# A nanobody against ribosomal protein bL21, one interface residue at a time

The target was bL21, a protein of the large subunit of the bacterial ribosome. The site was a patch of beta strands and neighbouring loops, where hydrophobic side chains lay among acidic ones and backbone groups offered hydrogen bonds.

The target sequence, which may be one domain of the protein: MSENQQAIIRTGGRQFRVSTGSVLRVEKLPVEAGATVNFDVLLVGQGDTVKIGKPLVDGAKVEAKVVSHGRGPKLIVYKFRKRTNYRKKQGHRQAYTEVKITSITG

The starting binder, a nanobody: QLQLVESGGGLVQAGGSMRLSCAASRNTYDLAIGWHRQAPGKQRELVAKIYRGVTYYADSVKGRFTISRDNTKNTVYLQMNSLKVEDTAVYYCAAEDYRRGRTYWGQGTQVTVSS

Here is the predicted structure of the unmutated complex.
Amino acid sequence: MSENQQAIIRTGGRQFRVSTGSVLRVEKLPVEAGATVNFDVLLVGQGDTVKIGKPLVDGAKVEAKVVSHGRGPKLIVYKFRKRTNYRKKQGHRQAYTEVKITSITG
Amino acid sequence: QLQLVESGGGLVQAGGSMRLSCAASRNTYDLAIGWHRQAPGKQRELVAKIYRGVTYYADSVKGRFTISRDNTKNTVYLQMNSLKVEDTAVYYCAAEDYRRGRTYWGQGTQVTVSS
């Protein structure tokens, strides 16, 4: 049965629940837009059938196309020191890669 | 300083398999490790790249080549299956430090595929 599979991938220290067609922003990857990349898979499942990795699922692949690279909105980071009631305002824009999941093989 | 040493090259018949190794002198987890190849009279081309858990393959090798990493040995492998005569080239390992704009290269290993 070719029902839509789901997977949990890990990249950039974060986990993402994805299915074919998902578009997500991940930590910047060192590949050009238009390239096809593969992610490590922590879990892959369809309905009630689930394979759980130890930590990765052997033989599973999640393929994605790199859509674009960019930087996110300016992120203001407050440094708070409880004893001194100190707040520090710091601007930062994080580099990201936008990818579209094209296949999940489990 | 980072030193890269390729090994595993040689002569193989078309349809055969070969595994290349790229041993690094120190941990390369934060670097993108790639295999490039250069056939006689041609420009060097990127074949496969691995960055942490993310892999890339050139269209000409998809489904035939697999890049993998063994962090305990500071070694990256290129498994080459279903080899073709056009895969004949010197294969170079490269480590890219995108944050610092540096690329380190190995000396290369010859792969020759005979019909």
């Amino acid at each position: 049965m070719s029902e839509n599979q789901q997977a949990i991938i890990r990249t950039g220290g974060r986990q993402f629940r994805v299915s074919t067609g998902s578009v997500l922003r991940v930590e910047k990857l060192p590949v050009e837009a238009g390239a096809t990349v593969n992610f490590d898979v922590l879990l892959v499942g369809q309905g009630d059938t689930v394979k759980i990795g130890k930590p990765l699922v052997d033989g599973a692949k999640v393929e994605a196309k790199v859509v674009s690279h960019g930087r996110g909105p300016k992120l203001i980071v407050y440094k708070f020191r409880k004893r001194t009631n100190y707040r520090k305002k710091q601007g930062h824009r994080q580099a990201y890669t936008e990818v579209k999941i094209t296949s999940i093989t489990g | 300083q980072l030193q890269l040493v390729e090994s595993g090259g040689g002569l193989v018949q078309a349809g055969g398999s070969m595994r290349l190794s790229c041993a690094a002198s120190r941990n390369t987890y934060d670097l993108a490790i790639g295999w490039h190849r250069q056939a006689p009279g041609k420009q060097r081309e990127l074949v496969a790249k691995i960055y942490r858990g993310v892999t890339y393959y050139a269209d000409s090798v998809k489904g035939r080549f697999t890049i993998s990493r063994d962090n305990t040995k500071n070694t990256v492998y290129l498994q080459m299956n279903s080899l073709k005569v056009e895969d004949t080239a010197v294969y170079y390992c490269a480590a890219e430090d995108y944050r610092r704009g540096r690329t380190y290269w190995g000396q290369g290993t010859q792969v020759t595929v005979s019909s």

Residues were numbered sequentially along each chain, not by an antibody scheme. At the start, the binder's second complementarity-determining region (CDR2) made most of the contacts, while Ala32 in CDR1 and Tyr98 in CDR3 rested against target Pro30.

A script chose the mutations, and each trial was made on and compared with the best design so far, called the parent sequence. Every gain, loss and neutral result below was computed rather than measured, as was every structure.

## Around target Pro30 and the edge of CDR2

Trial 1 changed binder tyrosine 98 to leucine, for a predicted gain. Tyr98 had both touched target Pro30 and hydrogen-bonded to its backbone, whereas Leu98 kept only the packing. A nonpolar side chain suits a proline ring, and the hydrogen bond was apparently dispensable. A salt bridge also appeared between Lys62 in the binder's framework and target Glu63, which may have contributed. Leu98 entered the parent sequence.

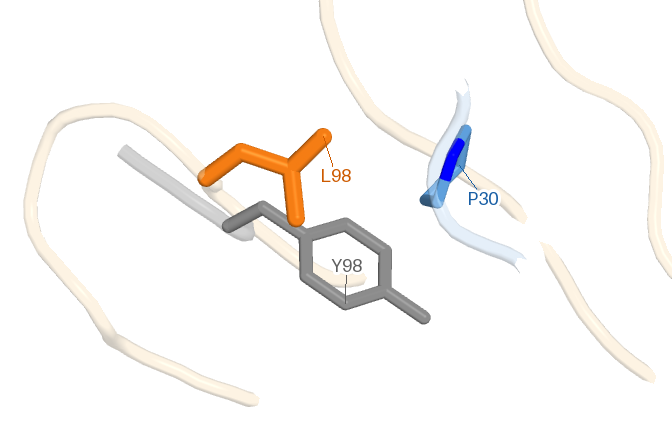
Tyrosine 98 to leucine beside target Pro30, with the old side chain in gray, the new one in orange and the target in blue. Dashes in these pictures mark polar contacts in a single prediction; the text counts only contacts that most of the models share.

In trial 2, tyrosine 57 to isoleucine in CDR2 left predicted binding about the same. Tyr57 had only grazed target Asn38, and Ile57 only grazed target Thr36. Neither seemed to contribute much from this marginal position, and the parent sequence stayed as it was.

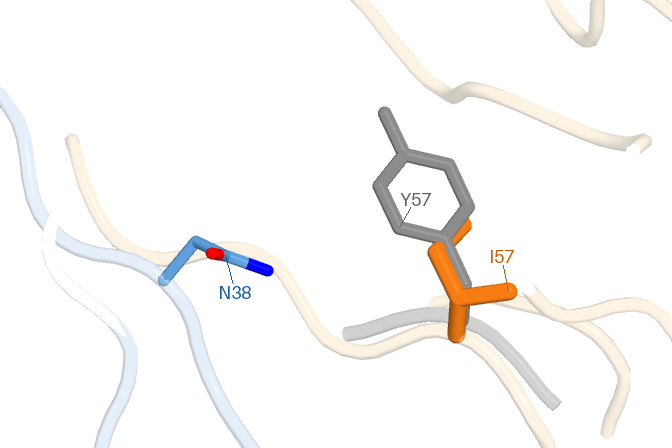
Tyrosine 57 to isoleucine, shown with target Asn38.

Trial 3, alanine 32 to valine in CDR1, was expected to reduce affinity. Valine lay against target Pro30 as alanine had, but binder Leu98 lost its contact with that proline. The larger residue may have crowded out a neighbour sharing the same small surface. Ala32 was kept.

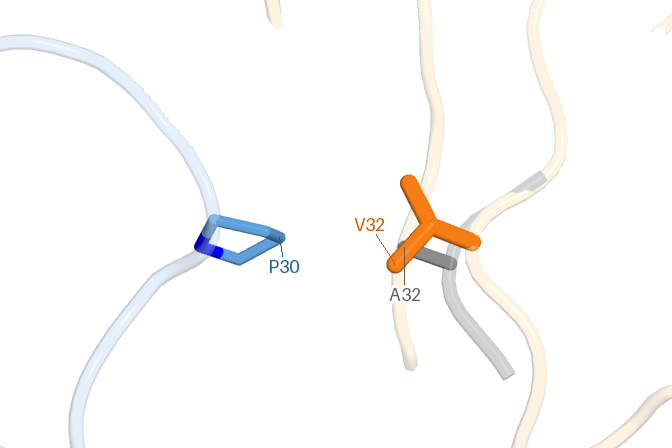
Alanine 32 to valine, next to target Pro30.

## CDR2 along target Asn38 and Asp40

Trial 4 mutated binder glycine 53 to arginine and produced a large predicted loss. Gly53 had made glancing contact with target Asn38, Phe39 and Asp40. An arginine near an aspartate might suggest a salt bridge, but the mutant could not be placed reliably on the target, leaving no contacts to interpret. It was discarded.

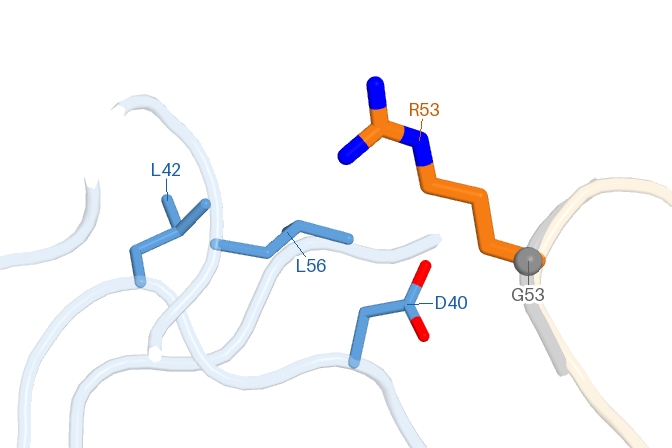
Glycine 53 to arginine, with target Asp40, Leu42 and Leu56.

With threonine 55 to valine in trial 5, the nanobody was less likely to bind, by the model. The backbone hydrogen bond to target Asn38 survived, and valine added packing against that residue, so the contacts did not explain the loss. Swapping a hydroxyl for a methyl may have been a poor match for these polar surroundings. Thr55 remained.

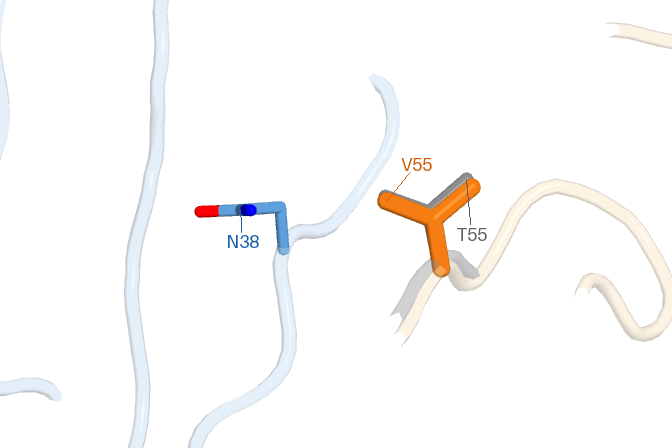
Threonine 55 to valine, alongside target Asn38.

Trial 6 changed glycine 53 to histidine, a predicted loss. Where glycine had merely brushed the target, His53 formed a hydrogen bond with target Asp40. That bond may not have repaid the cost of fitting a ring into the loop, and the mutation was dropped.

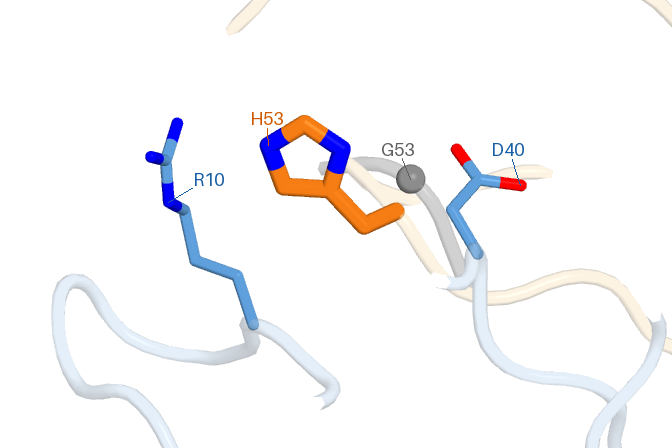
Glycine 53 to histidine, with target Arg10 and Asp40.

Trial 7 combined arginine 52 to glycine, threonine 55 to glutamine and tyrosine 57 to leucine, and together they were expected to enhance affinity. Gly52 gave up arginine's salt bridge to target Glu27 and made no lasting contact. Gln55 kept the backbone bond to target Asn38 and added a hydrogen bond to target Asp40, plausibly thanks to its longer reach. Leu57 skimmed target Thr36 instead of Asn38.

The trial could not apportion the credit, and all three mutations were carried forward. In the new parent sequence, the backbone of binder Gly53 also bonded to that of target Asp40.

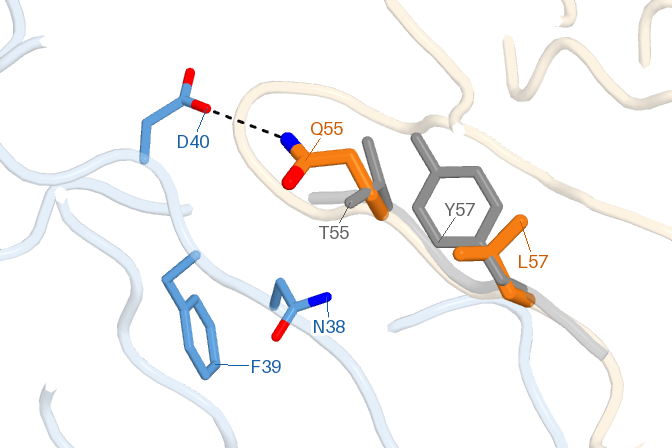
Threonine 55 to glutamine and tyrosine 57 to leucine, with target Asn38, Phe39 and Asp40.

## The hydrophobic patch beneath CDR2

Trial 8 brought together valine 54 to threonine, tyrosine 56 to phenylalanine and leucine 98 to isoleucine, for a predicted loss. Each binder position kept its target partners: Leu29, Val37 and Phe39 for position 54, Val31 and Ala35 for 56, and Pro30 for 98. Thr54 even added a hydrogen bond to target Thr11. Burying its hydroxyl among hydrophobic residues may have been costly, but either of the other mutations could have been responsible. None was retained.

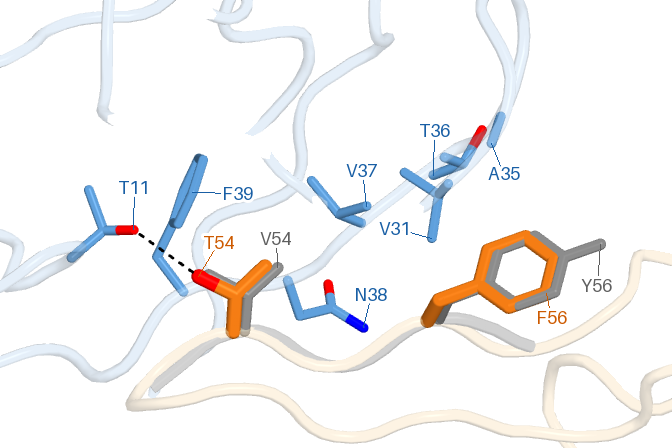
Valine 54 to threonine and tyrosine 56 to phenylalanine, with target residues including Thr11, Val31, Ala35, Val37 and Phe39.

In trial 9, tyrosine 51 to isoleucine, glycine 53 to valine and tyrosine 56 to isoleucine made the design far less likely to bind, by the model. In the parent sequence, Tyr51 had covered target Leu29 and Pro30, Gly53 had bonded to target Asp40, and Tyr56 had covered target Val31 and Ala35. The mutant gave no dependable structure of the complex and was set aside. Losing two aromatic rings and restricting the loop were both possible causes.

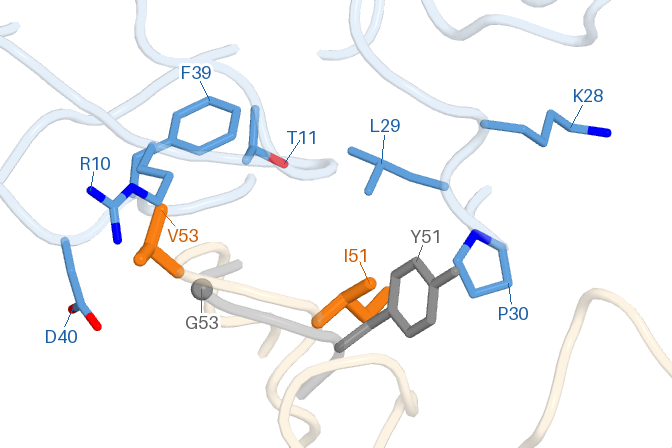
Glycine 53 to valine and tyrosine 51 to isoleucine, with target residues including Arg10, Leu29, Pro30 and Asp40.

Trial 10 changed tyrosine 56 to alanine, which was expected to reduce affinity. Packing against target Val31 and Ala35 gave way to faint contacts with target Val31, Thr36 and Val37. A methyl group was probably too small to cover the surface that the ring had buried, and Tyr56 stayed.

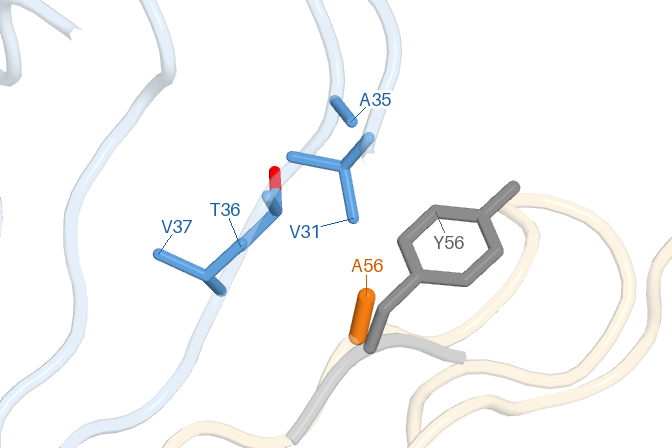
Tyrosine 56 to alanine, with target Val31, Ala35, Thr36 and Val37.

## CDR2 between target Thr11 and Asp40

Trial 11, binder glycine 52 to aspartate, made the design more likely to bind, by the model. Glycine had had no steady partner, but Asp52 made a backbone hydrogen bond to target Thr11 and also bonded to the backbone of target Gly12. It sat close to target Glu27, another negative charge, so the new bonds apparently outweighed any repulsion. Aspartate's short side chain is well suited to accepting bonds from backbone amides. Asp52 joined the parent sequence.

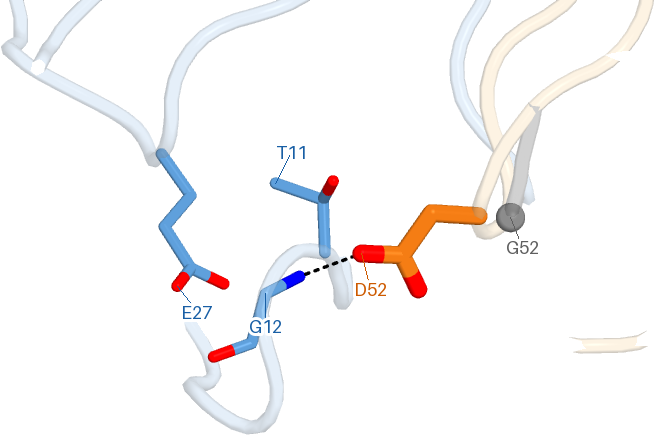
Glycine 52 to aspartate, with target Thr11, Gly12 and Glu27.

Glycine 53 to isoleucine, in trial 12, gave a large predicted loss. Gly53 had paired with the backbone of target Asp40, whereas the mutant had no convincing placement on the target. Isoleucine branches right beside the backbone and may have resisted the shape that this loop needed. Glycine was retained.

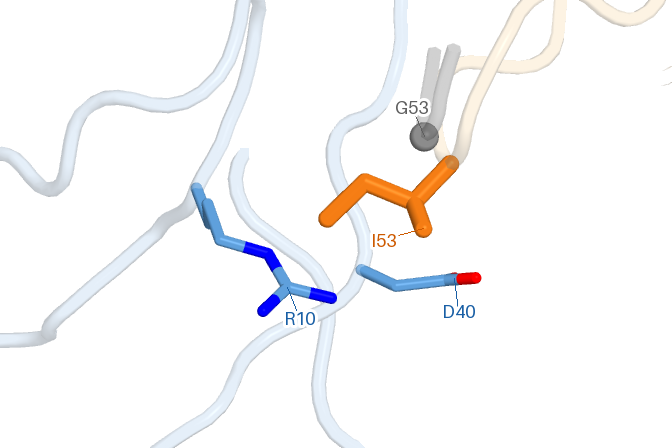
Glycine 53 to isoleucine, with target Arg10 and Asp40.

Trial 13 combined aspartate 52 to arginine, glycine 53 to histidine and glutamine 55 to threonine, and was expected to reduce affinity sharply. Arg52 recovered the salt bridge to target Glu27 but lacked the bonds to target Thr11 and Gly12. His53 made only light contacts, and Thr55 kept just the backbone bond to target Asn38, so both bonds to target Asp40 disappeared. The salt bridge seemed a poor exchange for this network, and the parent sequence stood.

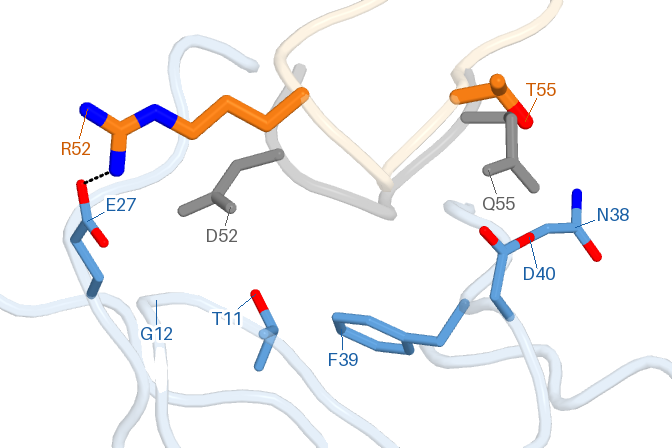
Glutamine 55 to threonine and aspartate 52 to arginine, with target residues including Thr11, Gly12, Glu27, Asn38 and Asp40.

Trial 14 made the glutamine 55 to threonine mutation alone, with a predicted loss. The backbone bond to target Asn38 held, but the bond to target Asp40 went, as did binder Asp52's bond to target Thr11. This isolated a contribution from Gln55, which may have helped position the loop as well as making its own contact. Glutamine stayed.

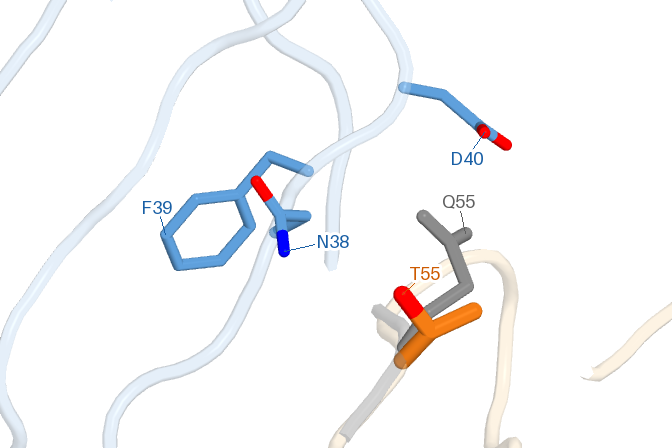
Glutamine 55 to threonine, with target Asn38, Phe39 and Asp40.

In trial 15, glycine 53 to leucine was roughly neutral for predicted binding. Leu53 preserved the backbone bond to target Asp40 and settled against target Asp40 and Leu56. Meanwhile, binder Asp52 lost its bonds to target Thr11 and Gly12, along with its closeness to target Glu27. These changes may have cancelled out, and the parent sequence kept glycine.

Size alone therefore could not explain position 53. Leucine branches farther from the backbone than isoleucine or valine, which may have helped, although branching did not account for the arginine and histidine results.

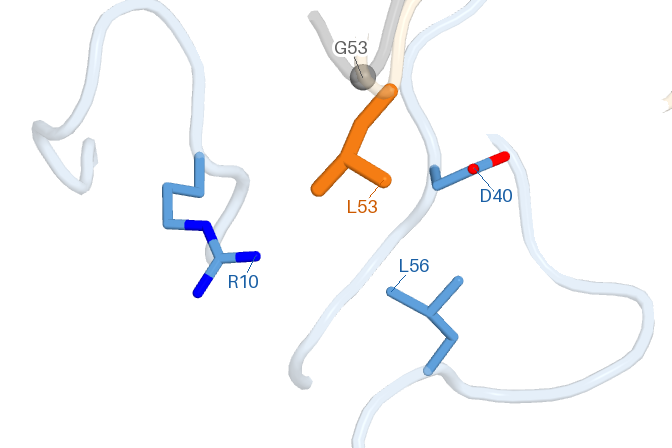
Glycine 53 to leucine, with target Arg10, Asp40 and Leu56.

## The surface around target Pro30 and Val31

Trial 16 changed binder tyrosine 56 to asparagine, leaving the design less likely to bind, by the model. Asn56 still touched target Val31 and gained a hydrogen bond to the backbone of target Thr36, but it no longer packed against target Ala35. As with alanine, the result suggested that this spot favored a broad ring. The mutation was not kept.

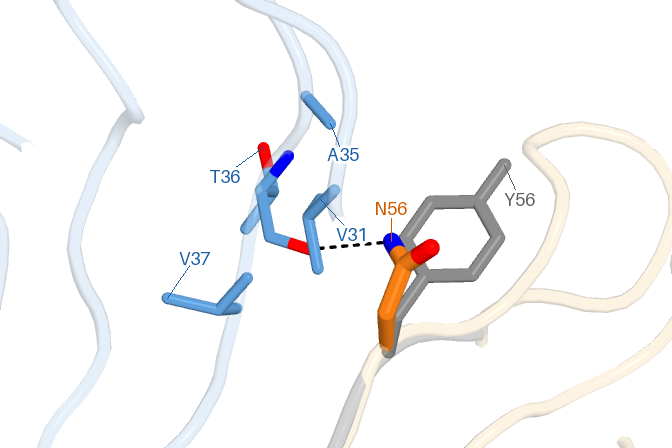
Tyrosine 56 to asparagine, with target Val31, Ala35, Thr36 and Val37.

Trial 17 joined aspartate 52 to glutamate, valine 54 to threonine and leucine 98 to tyrosine, for a large predicted loss. Glu52 stayed near the like charge of target Glu27 without aspartate's compensating hydrogen bonds. Thr54 again kept valine's packing and bonded to target Thr11, while Tyr98 lay against target Pro30 without its original hydrogen bond. Uncompensated repulsion was a plausible cause, though the three effects could not be separated. The parent sequence was unchanged.

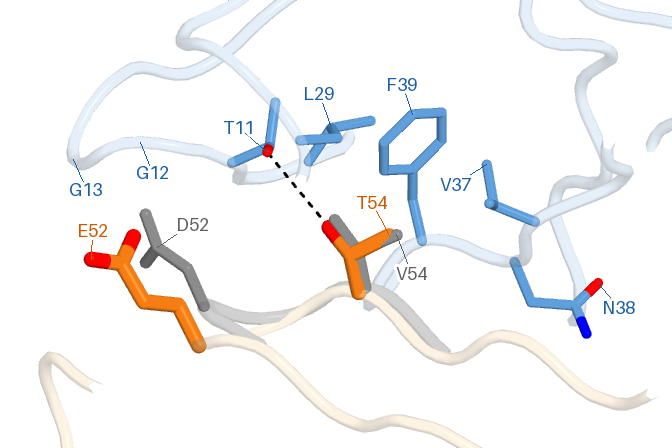
Valine 54 to threonine and aspartate 52 to glutamate, with target residues including Thr11, Gly12, Leu29, Val37 and Phe39.

In trial 18, lysine 49 to phenylalanine in CDR2 was expected to reduce affinity. Lys49 had packed against target Pro30 and hydrogen-bonded to its backbone, whereas Phe49 touched target Pro30 and Val31 with no such bond. Binder Tyr51 lost contact with that proline and bonded to target Glu27, and binder Tyr56 gained contact with target Val37. The additions apparently did not make up for the disruption around Pro30, and Lys49 was kept.

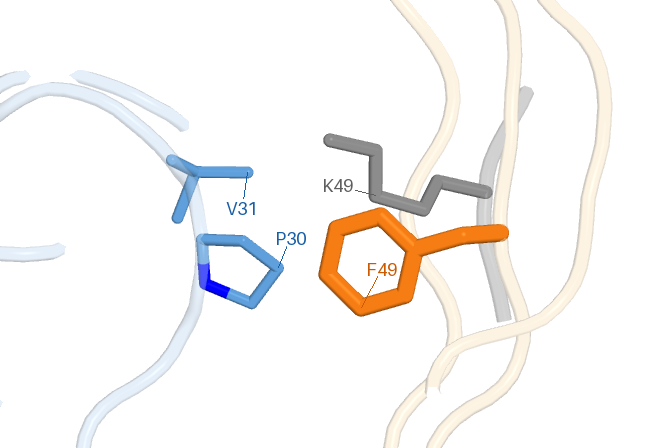
Lysine 49 to phenylalanine, with target Pro30 and Val31.

## The whole interface

The best design was the one from trial 11, which was far more likely to bind than the starting nanobody, by the model. Its net mutations were arginine 52 to aspartate, threonine 55 to glutamine, tyrosine 57 to leucine and tyrosine 98 to leucine. Its interface was predicted with confidence, though real binding remained untested.

The final sequence: QLQLVESGGGLVQAGGSMRLSCAASRNTYDLAIGWHRQAPGKQRELVAKIYDGVQYLADSVKGRFTISRDNTKNTVYLQMNSLKVEDTAVYYCAAEDLRRGRTYWGQGTQVTVSS

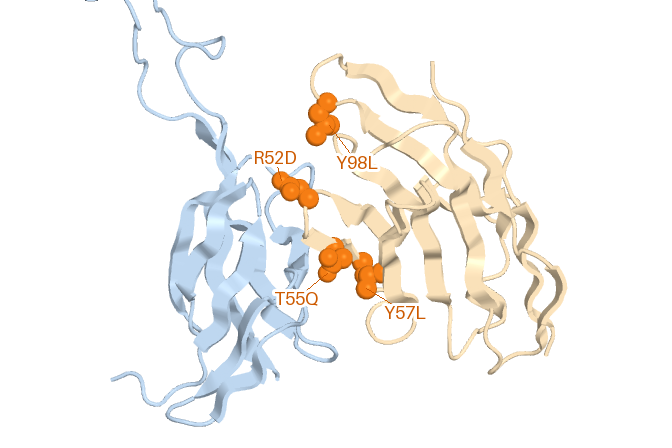
The final complex, with the target in pale blue, the binder in pale orange and the side chains that differ from the start as orange spheres.

The predictions favored an interface carried by CDR2, with hydrophobic packing beside a hydrogen-bonded backbone. For the packing, they favored a nonpolar Val54 against target Leu29, Val37 and Phe39, and an aromatic Tyr56 over target Val31 and Ala35. Around target Pro30, the preferred binder had a hydrogen-bond donor in Lys49, a ring in Tyr51, a small residue in Ala32 and an aliphatic one in Leu98. The evidence for Tyr51 and Val54 was less direct, since neither was mutated alone.

On the polar side, the predictions favored the short acceptor Asp52 beside target Thr11 and Gly12, glycine at 53, and the longer polar Gln55 engaging target Asn38 and Asp40. Binder Lys62 supplied a salt bridge to target Glu63, while binder position 57 appeared tolerant.

They disfavored shrinking binder Tyr56, putting valine at 32 or 55, placing phenylalanine at 49, and every replacement tried for Gly53 except leucine. Several predicted losses came with a new hydrogen bond or salt bridge, so an added contact had to be weighed against the packing and backbone bonds it disturbed.